# Fitting a helical minibinder to a flavodoxin domain

This site on a flavodoxin domain-containing protein from unclassified Eubacteriales mixes two kinds of chemistry. Aliphatic and aromatic side chains offer a greasy surface to cover, while charged groups and exposed loop backbone need hydrogen-bonding partners if they are to give up their water. Our binder, 66 residues in three helices, has to deal with both at once.

Target sequence: MKTAIIYASKHGSVKRCVDLLKERMLGQVDSINIHEHPNPDIREYDYLIIGGSIYHNKIQKEIATFCITNSEILITKTLGLFISSALMDINEFKNNFPTKLINICKAKENLGYELYIHDFSILEKIMLNFVPEEYLNNYGIKINKVEKLIYDMGINNI

Starting binder: MSKKAVEIYEGLADVLITARANGNKEVDKAATDLLIEPFLYHQDGGTDFDEFEAYLDEVRELAAAA

Every structure and effect described here is predicted, and none rests on a binding measurement.

In the starting model, binder helix 1 lies along target L123, M127 and F130. Helix 2 runs past target Y113 and L115 to the loop around target S9, and helix 3 reaches target H56. Swaps always refer to the binder, and each mutant is made from the current lead, initially the starting design.

## 1. Y9->R / L40->Y

Y9->R / L40->Y is expected to reduce affinity sharply. Binder Y9, in helix 1, covers target L123 and M127 and hydrogen-bonds to E124, while binder L40, in helix 2, rests against target Y113 and L115. The mutant cannot be placed reliably. Losing one ring and crowding in another could both hurt, but we cannot separate them.

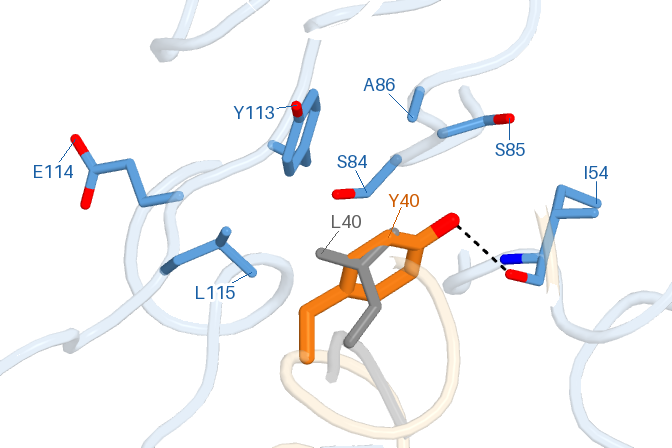
L40->Y is shown with the old side chain in gray, the new one in orange and target residues, including Y113 and L115, in blue. In every panel, a dashed line is a polar contact in that particular model; the text counts only contacts that most of the models share.

## 2. E51->S

E51->S comes out behind in the prediction. The helix 3 glutamate forms a salt bridge with target K61, which a short, neutral serine cannot reproduce. That is a plausible cost, although the mutant's binding mode is too uncertain to confirm it.

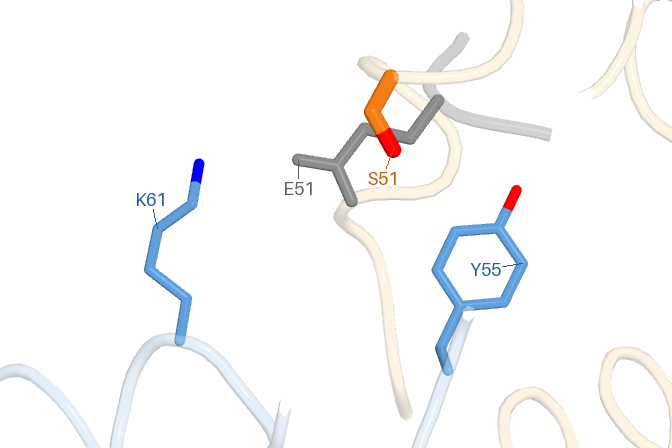
E51->S is shown beside target Y55 and K61.

## 3. Y9->E

With Y9->E, affinity is expected to fall. The glutamate still reaches target M127, but it leaves L123 and sets a negative charge beside E124, the tyrosine's former hydrogen-bonding partner. Binder H42 also loses its bond to target E124. Repulsion and poorer hydrophobic coverage probably both contribute.

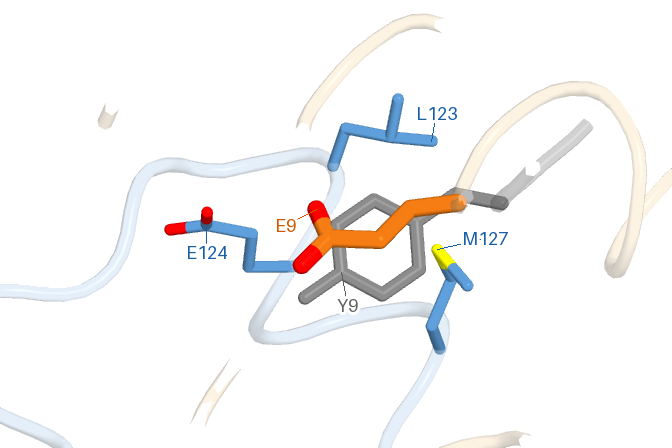
Y9->E is shown with target L123, E124 and M127.

## 4. V6->A

The V6->A mutant falls behind in the prediction. In helix 1, valine sits against target L123, which alanine only grazes. Nearby, binder Y9 loses its contact with target L123 and its hydrogen bond to E124, suggesting that the valine helps seat this end of the helix.

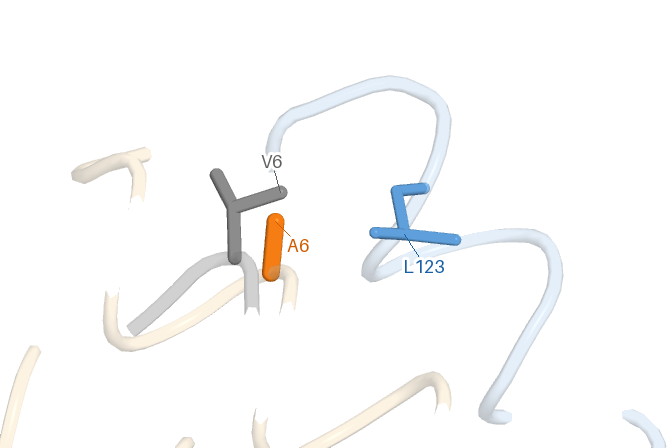
V6->A is shown next to target L123.

## 5. R20->L / E58->T

R20->L / E58->T comes out far behind in the prediction. Binder R20, in helix 1, hydrogen-bonds to the backbone of target F130, and binder E58, in helix 3, to target H56. Leucine has no side-chain donor and threonine may lack the reach, but without a trustworthy model of the complex these remain guesses.

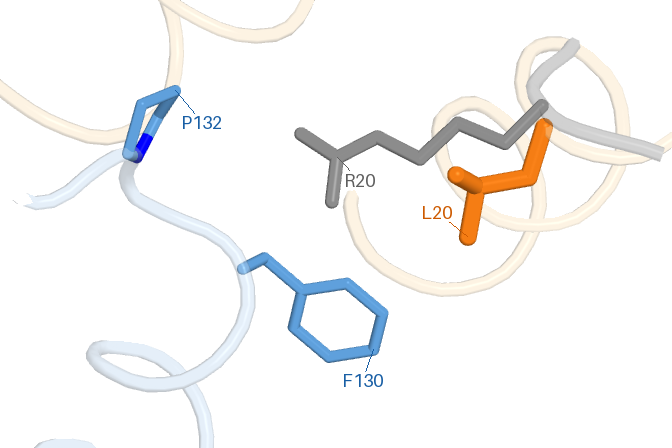
R20->L is shown near target F130 and P132, with the mutant laid onto the current lead's pose.

## 6. R20->M / H42->Q

A large loss of affinity is expected from R20->M / H42->Q. Methionine cannot supply arginine's bond to the target F130 backbone, and the helix 2 swap alters a hydrogen-bonding partner of target E124. Again no dependable pose emerges. Both mutants lacking R20 fare badly, which hints at its value, though each carries another swap.

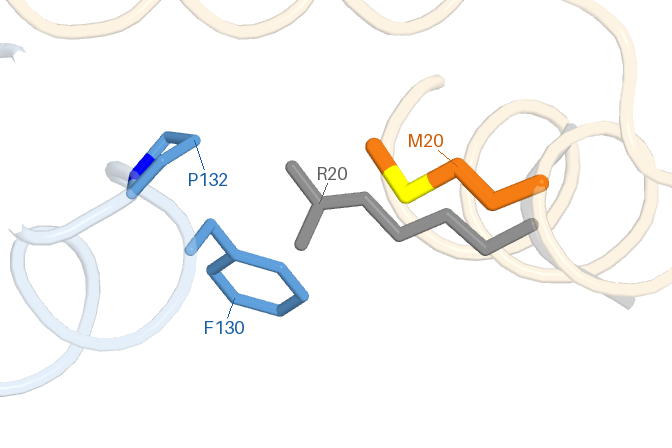
R20->M is shown near target F130 and P132, with the mutant superimposed on the current lead's pose.

## 7. I36->T / Y41->R

I36->T / Y41->R, both in helix 2, is expected to reduce affinity. Threonine keeps isoleucine's contact with target Y135 but gives up Y113 and V131. Arginine stays against target Y55, reaches Q60 and bonds to the backbone of S53 and K58. Elsewhere, binder Y9 and Q43 lose their bonds to target E124 and E114, respectively. The new polar contacts apparently do not repay these losses.

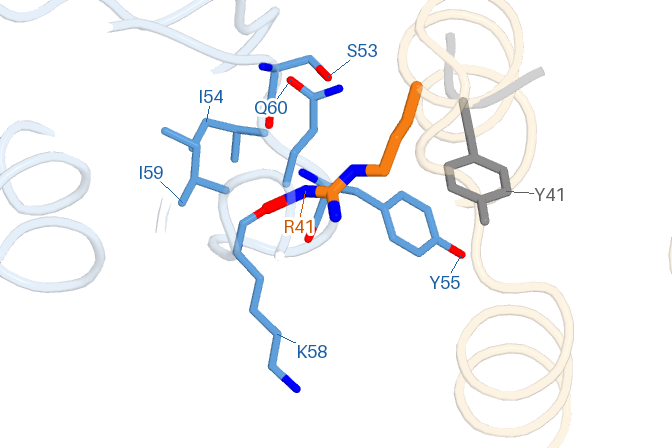
Y41->R is shown among target residues including S53, Y55, K58 and Q60.

## 8. Y9->H

Y9->H comes out behind in the prediction. Histidine retains the hydrogen bond to target E124 and the contact with M127, but loses L123. Binder M1 and V6 also let go of that leucine, although binder E10 picks it up. The hydrogen bond alone seems insufficient without tyrosine's larger ring.

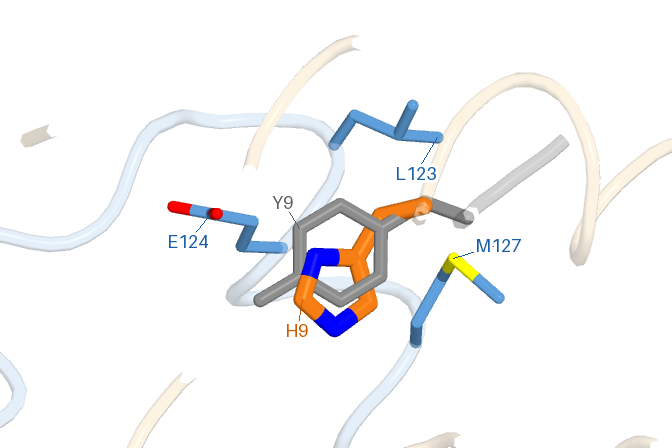
Y9->H is shown with target L123, E124 and M127.

## 9. F39->L

F39->L is expected to enhance affinity greatly, and this mutant becomes the current lead. From helix 2, phenylalanine touches target F120, E124, M127 and L128, whereas leucine keeps only F120 and E124.

Farther along the helix, the bonding to the target loop rearranges. The backbone of binder Q43 trades target G12 for H11, and binder D44 replaces a backbone-to-backbone bond with side-chain bonds to the backbone of target K10 and H11. The smaller leucine may let the helix settle so that this carboxylate meets the loop's amides more favorably.

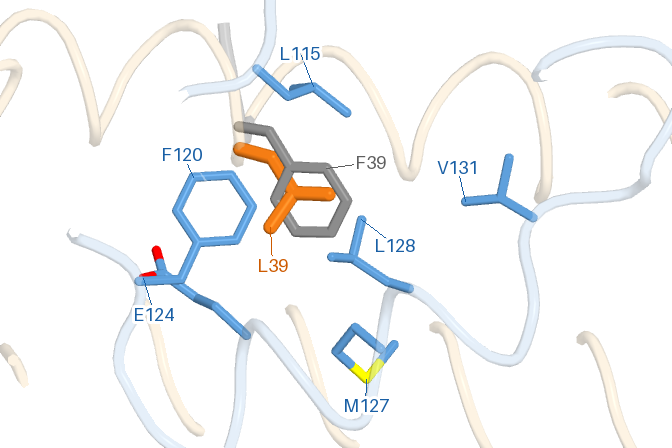
F39->L is shown among target residues including F120, E124, M127 and L128.

## 10. I8->V / G23->K

I8->V / G23->K comes out ahead in the prediction, and both swaps join L39 in the current lead. Neither position 8 in helix 1 nor position 23 in the following loop makes lasting contact with the target, before or after. Binder L35 regains target V131, but the contacts offer little explanation for what is presumably an indirect effect.

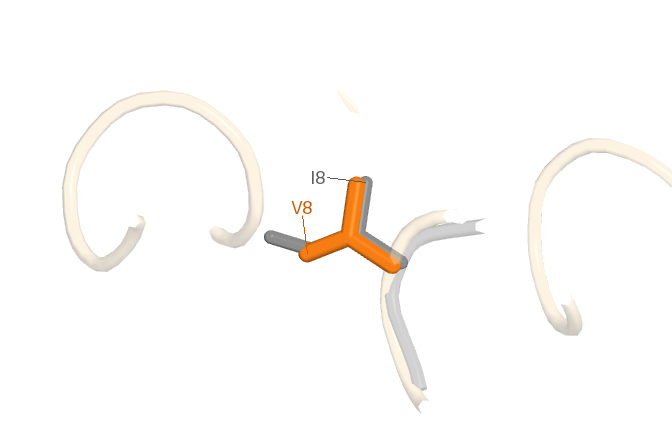
I8->V is shown with no target residue close enough to be drawn.

## 11. Y9->L / Y55->F

The prediction puts Y9->L / Y55->F far behind. Leucine holds target L123 but abandons E124 and M127, while the new phenylalanine in helix 3 still lies against target H56. Binder Q43 also loses its bond to target H11. Position 9 is the likelier cause, since tyrosine spans a patch that leucine only partly covers, but the swaps are not separated here.

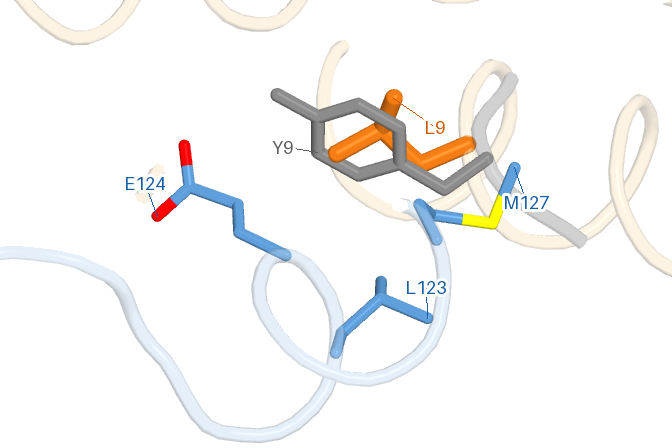
Y9->L is shown with target L123, E124 and M127.

## 12. V6->W / Q43->Y

V6->W / Q43->Y is expected to reduce affinity substantially. Tryptophan, like valine, contacts target L123. In helix 2, the glutamine's bonds to the backbone of target E114 and Y116 give way to a tyrosine that bonds to the D119 backbone and leans on F120. Binder Y9 and D44 also lose their bonds to target E124 and H11, respectively. Disruption of this polar network may explain the result, though tryptophan's bulk could contribute.

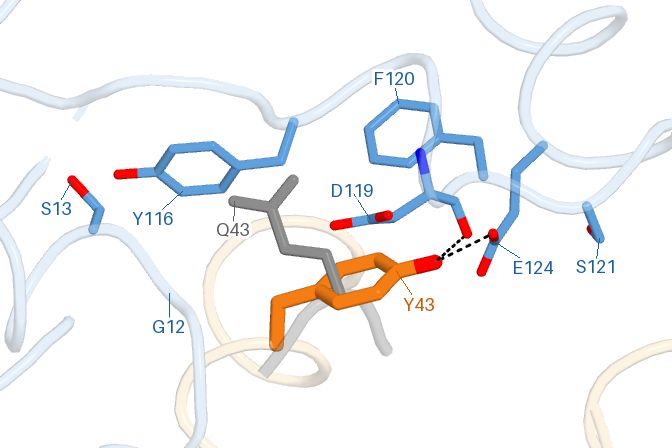
Q43->Y is shown among target residues including Y116, D119 and F120.

## 13. Y41->W

Y41->W leaves predicted affinity about the same, so the current lead keeps its tyrosine. Either ring rests against target Y55, and the larger indole finds no additional partner. An aromatic face seems sufficient at this helix 2 position.

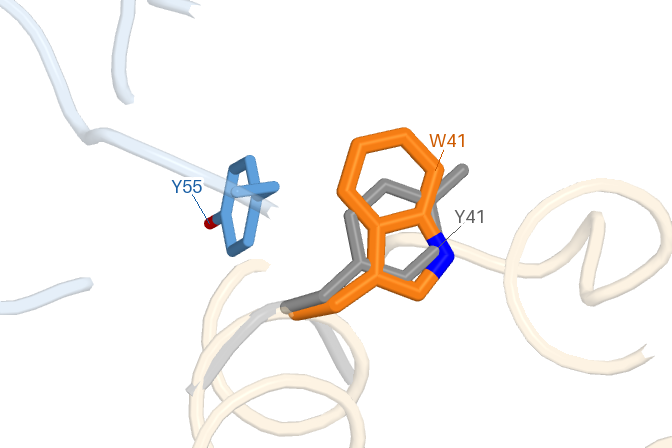
Y41->W is shown beside target Y55.

## 14. E37->L / Y55->D

E37->L / Y55->D comes out behind in the prediction. Binder E37, in helix 2, lies along target Y55 and bonds to the H56 backbone, whereas leucine merely brushes that loop. Aspartate likewise gives up most of the contact that binder Y55 makes with target H56. Binder E51 and F52 move in on the histidine, apparently without making up the difference.

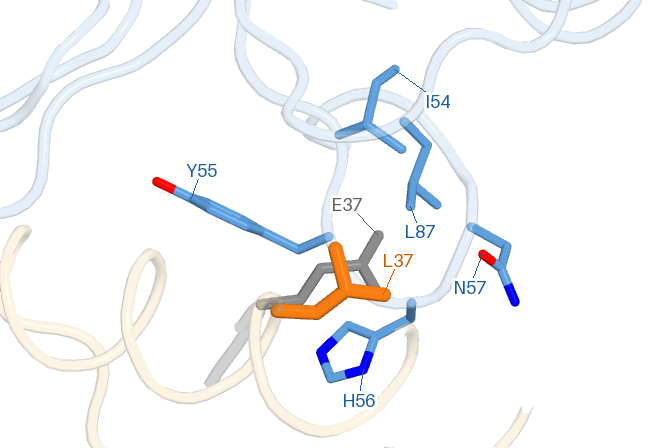
E37->L is shown near target residues including I54, Y55 and H56.

## 15. M1->W / Y9->Q

Affinity is expected to drop steeply with M1->W / Y9->Q. In the current lead, the N-terminal methionine and binder Y9 both cover target L123 and E124. The mutant has no reliable placement, so its contacts cannot be read. The result fits the earlier losses on replacing Y9, though the tryptophan may add its own cost.

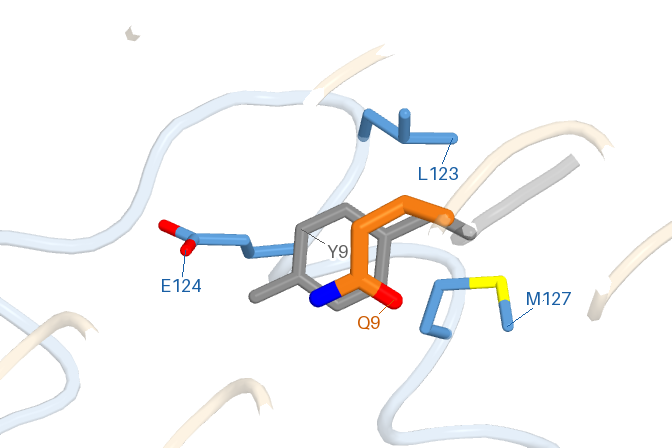
Y9->Q is shown with target L123, E124 and M127.

## 16. A13->V

A13->V is expected to reduce affinity. The helix 1 alanine fits against target M127 and F130, while valine retains only F130. Its branched side chain, also less comfortable in a helix, probably prevents an equally close approach.

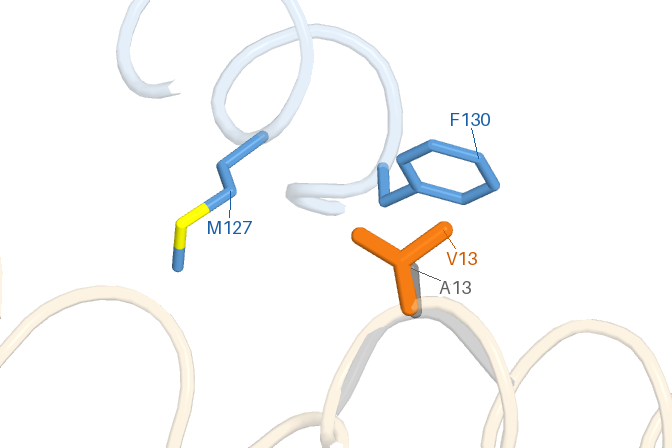
A13->V is shown beside target M127 and F130.

## 17. I36->M / P38->V

I36->M / P38->V comes out ahead in the prediction, and both swaps are carried forward. In the current lead, I36 touches target A86, Y113 and L115. Methionine keeps A86 and Y113 and exchanges L115 for V131 and Y135. Binder R20 and Q43 gain packing against target F130 and L115, respectively, while binder M1 and L35 shed some contact.

Position 38 stays essentially off the target, but replacing proline restores a backbone NH within helix 2. A more adaptable side chain, a more regular helix or both could account for the gain.

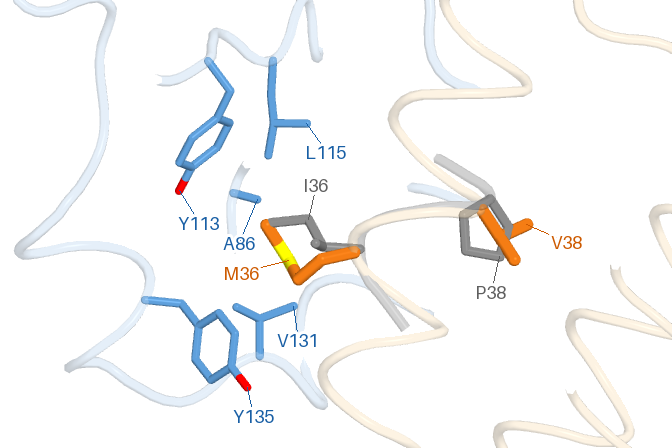
I36->M / P38->V is shown with target A86, Y113, L115, V131 and Y135.

## 18. D33->E / E58->Q

D33->E / E58->Q comes out about level in the prediction and is not kept. In helix 2, glutamate preserves the contact with target L87 but loses aspartate's bond to Y135. Glutamine at binder position 58 still bonds to target H56, suggesting that a charge is unnecessary there, unless the two swaps offset each other.

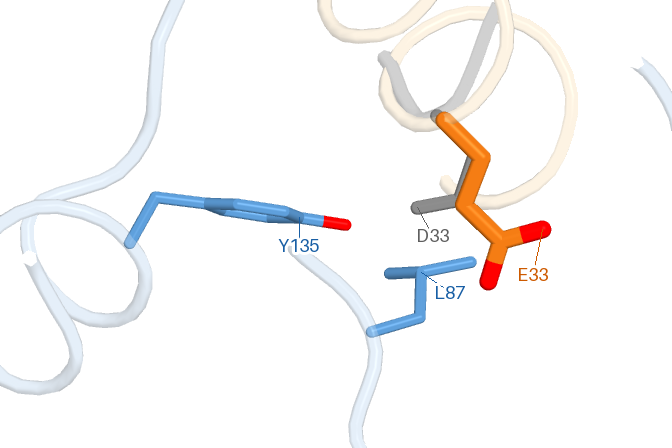
D33->E is shown with target L87 and Y135.

## 19. L12->W / H42->N

L12->W / H42->N is expected to reduce affinity greatly. At position 12 in helix 1, both side chains only skim target M127. The shorter asparagine loses histidine's hydrogen bond to target E124, and binder R20 and M36 lose packing against target F130 and A86, respectively. The missing bond is a reasonable suspect, but the bulky tryptophan could also disturb the helices.

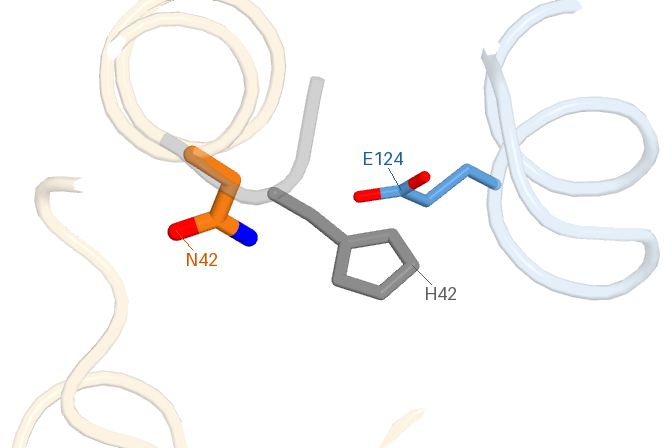
H42->N is shown next to target E124.

## The resulting design

The best design is mutant 17, which carries I8->V / G23->K / I36->M / P38->V / F39->L relative to the start. It comes out far ahead of the starting binder in the prediction, with a confidently modelled interface.

Final binder: MSKKAVEVYEGLADVLITARANKNKEVDKAATDLLMEVLLYHQDGGTDFDEFEAYLDEVRELAAAA

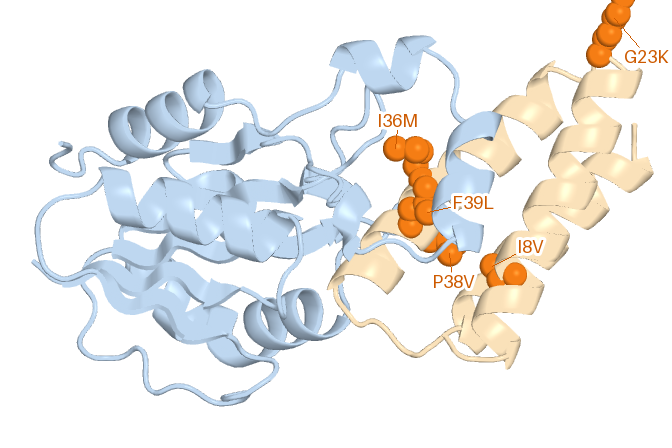
The whole final complex is shown with the target in pale blue, the binder in pale orange and the side chains that differ from the start as orange spheres.

## What this target wants from a binder

The predictions favor hydrophobic side chains of well-matched size along binder helix 2. The clearest preference is for leucine over phenylalanine at 39, facing target F120 and E124. Binder M36 and L40 cover the surface around target Y113, with methionine favored in combination with valine in place of proline at 38. Either tyrosine or tryptophan at 41 serves against target Y55.

On helix 1, they favor valine at 6 against target L123, a small alanine at 13 against target M127 and F130, and tyrosine at 9, which combines broad coverage with a hydrogen bond to target E124. Away from the interface, binder V8 and K23 are favored as a pair.

The modelled interface also uses polar side chains that engage target backbone: binder R20 at target F130, binder E37 at target H56, binder Q43 at target E114 and Y116, and binder D44 in the target loop from K10 to G12. Binder H42 and E58 add bonds to target E124 and H56, respectively. The case for these rests on contacts and paired swaps, since none is changed alone.

The predictions argue against placing an acid beside target E124, trimming binder V6, putting a branched residue at 13 or shortening binder E51 to serine. More tentatively, they discourage trading the side chains that bond to target backbone for hydrophobic ones.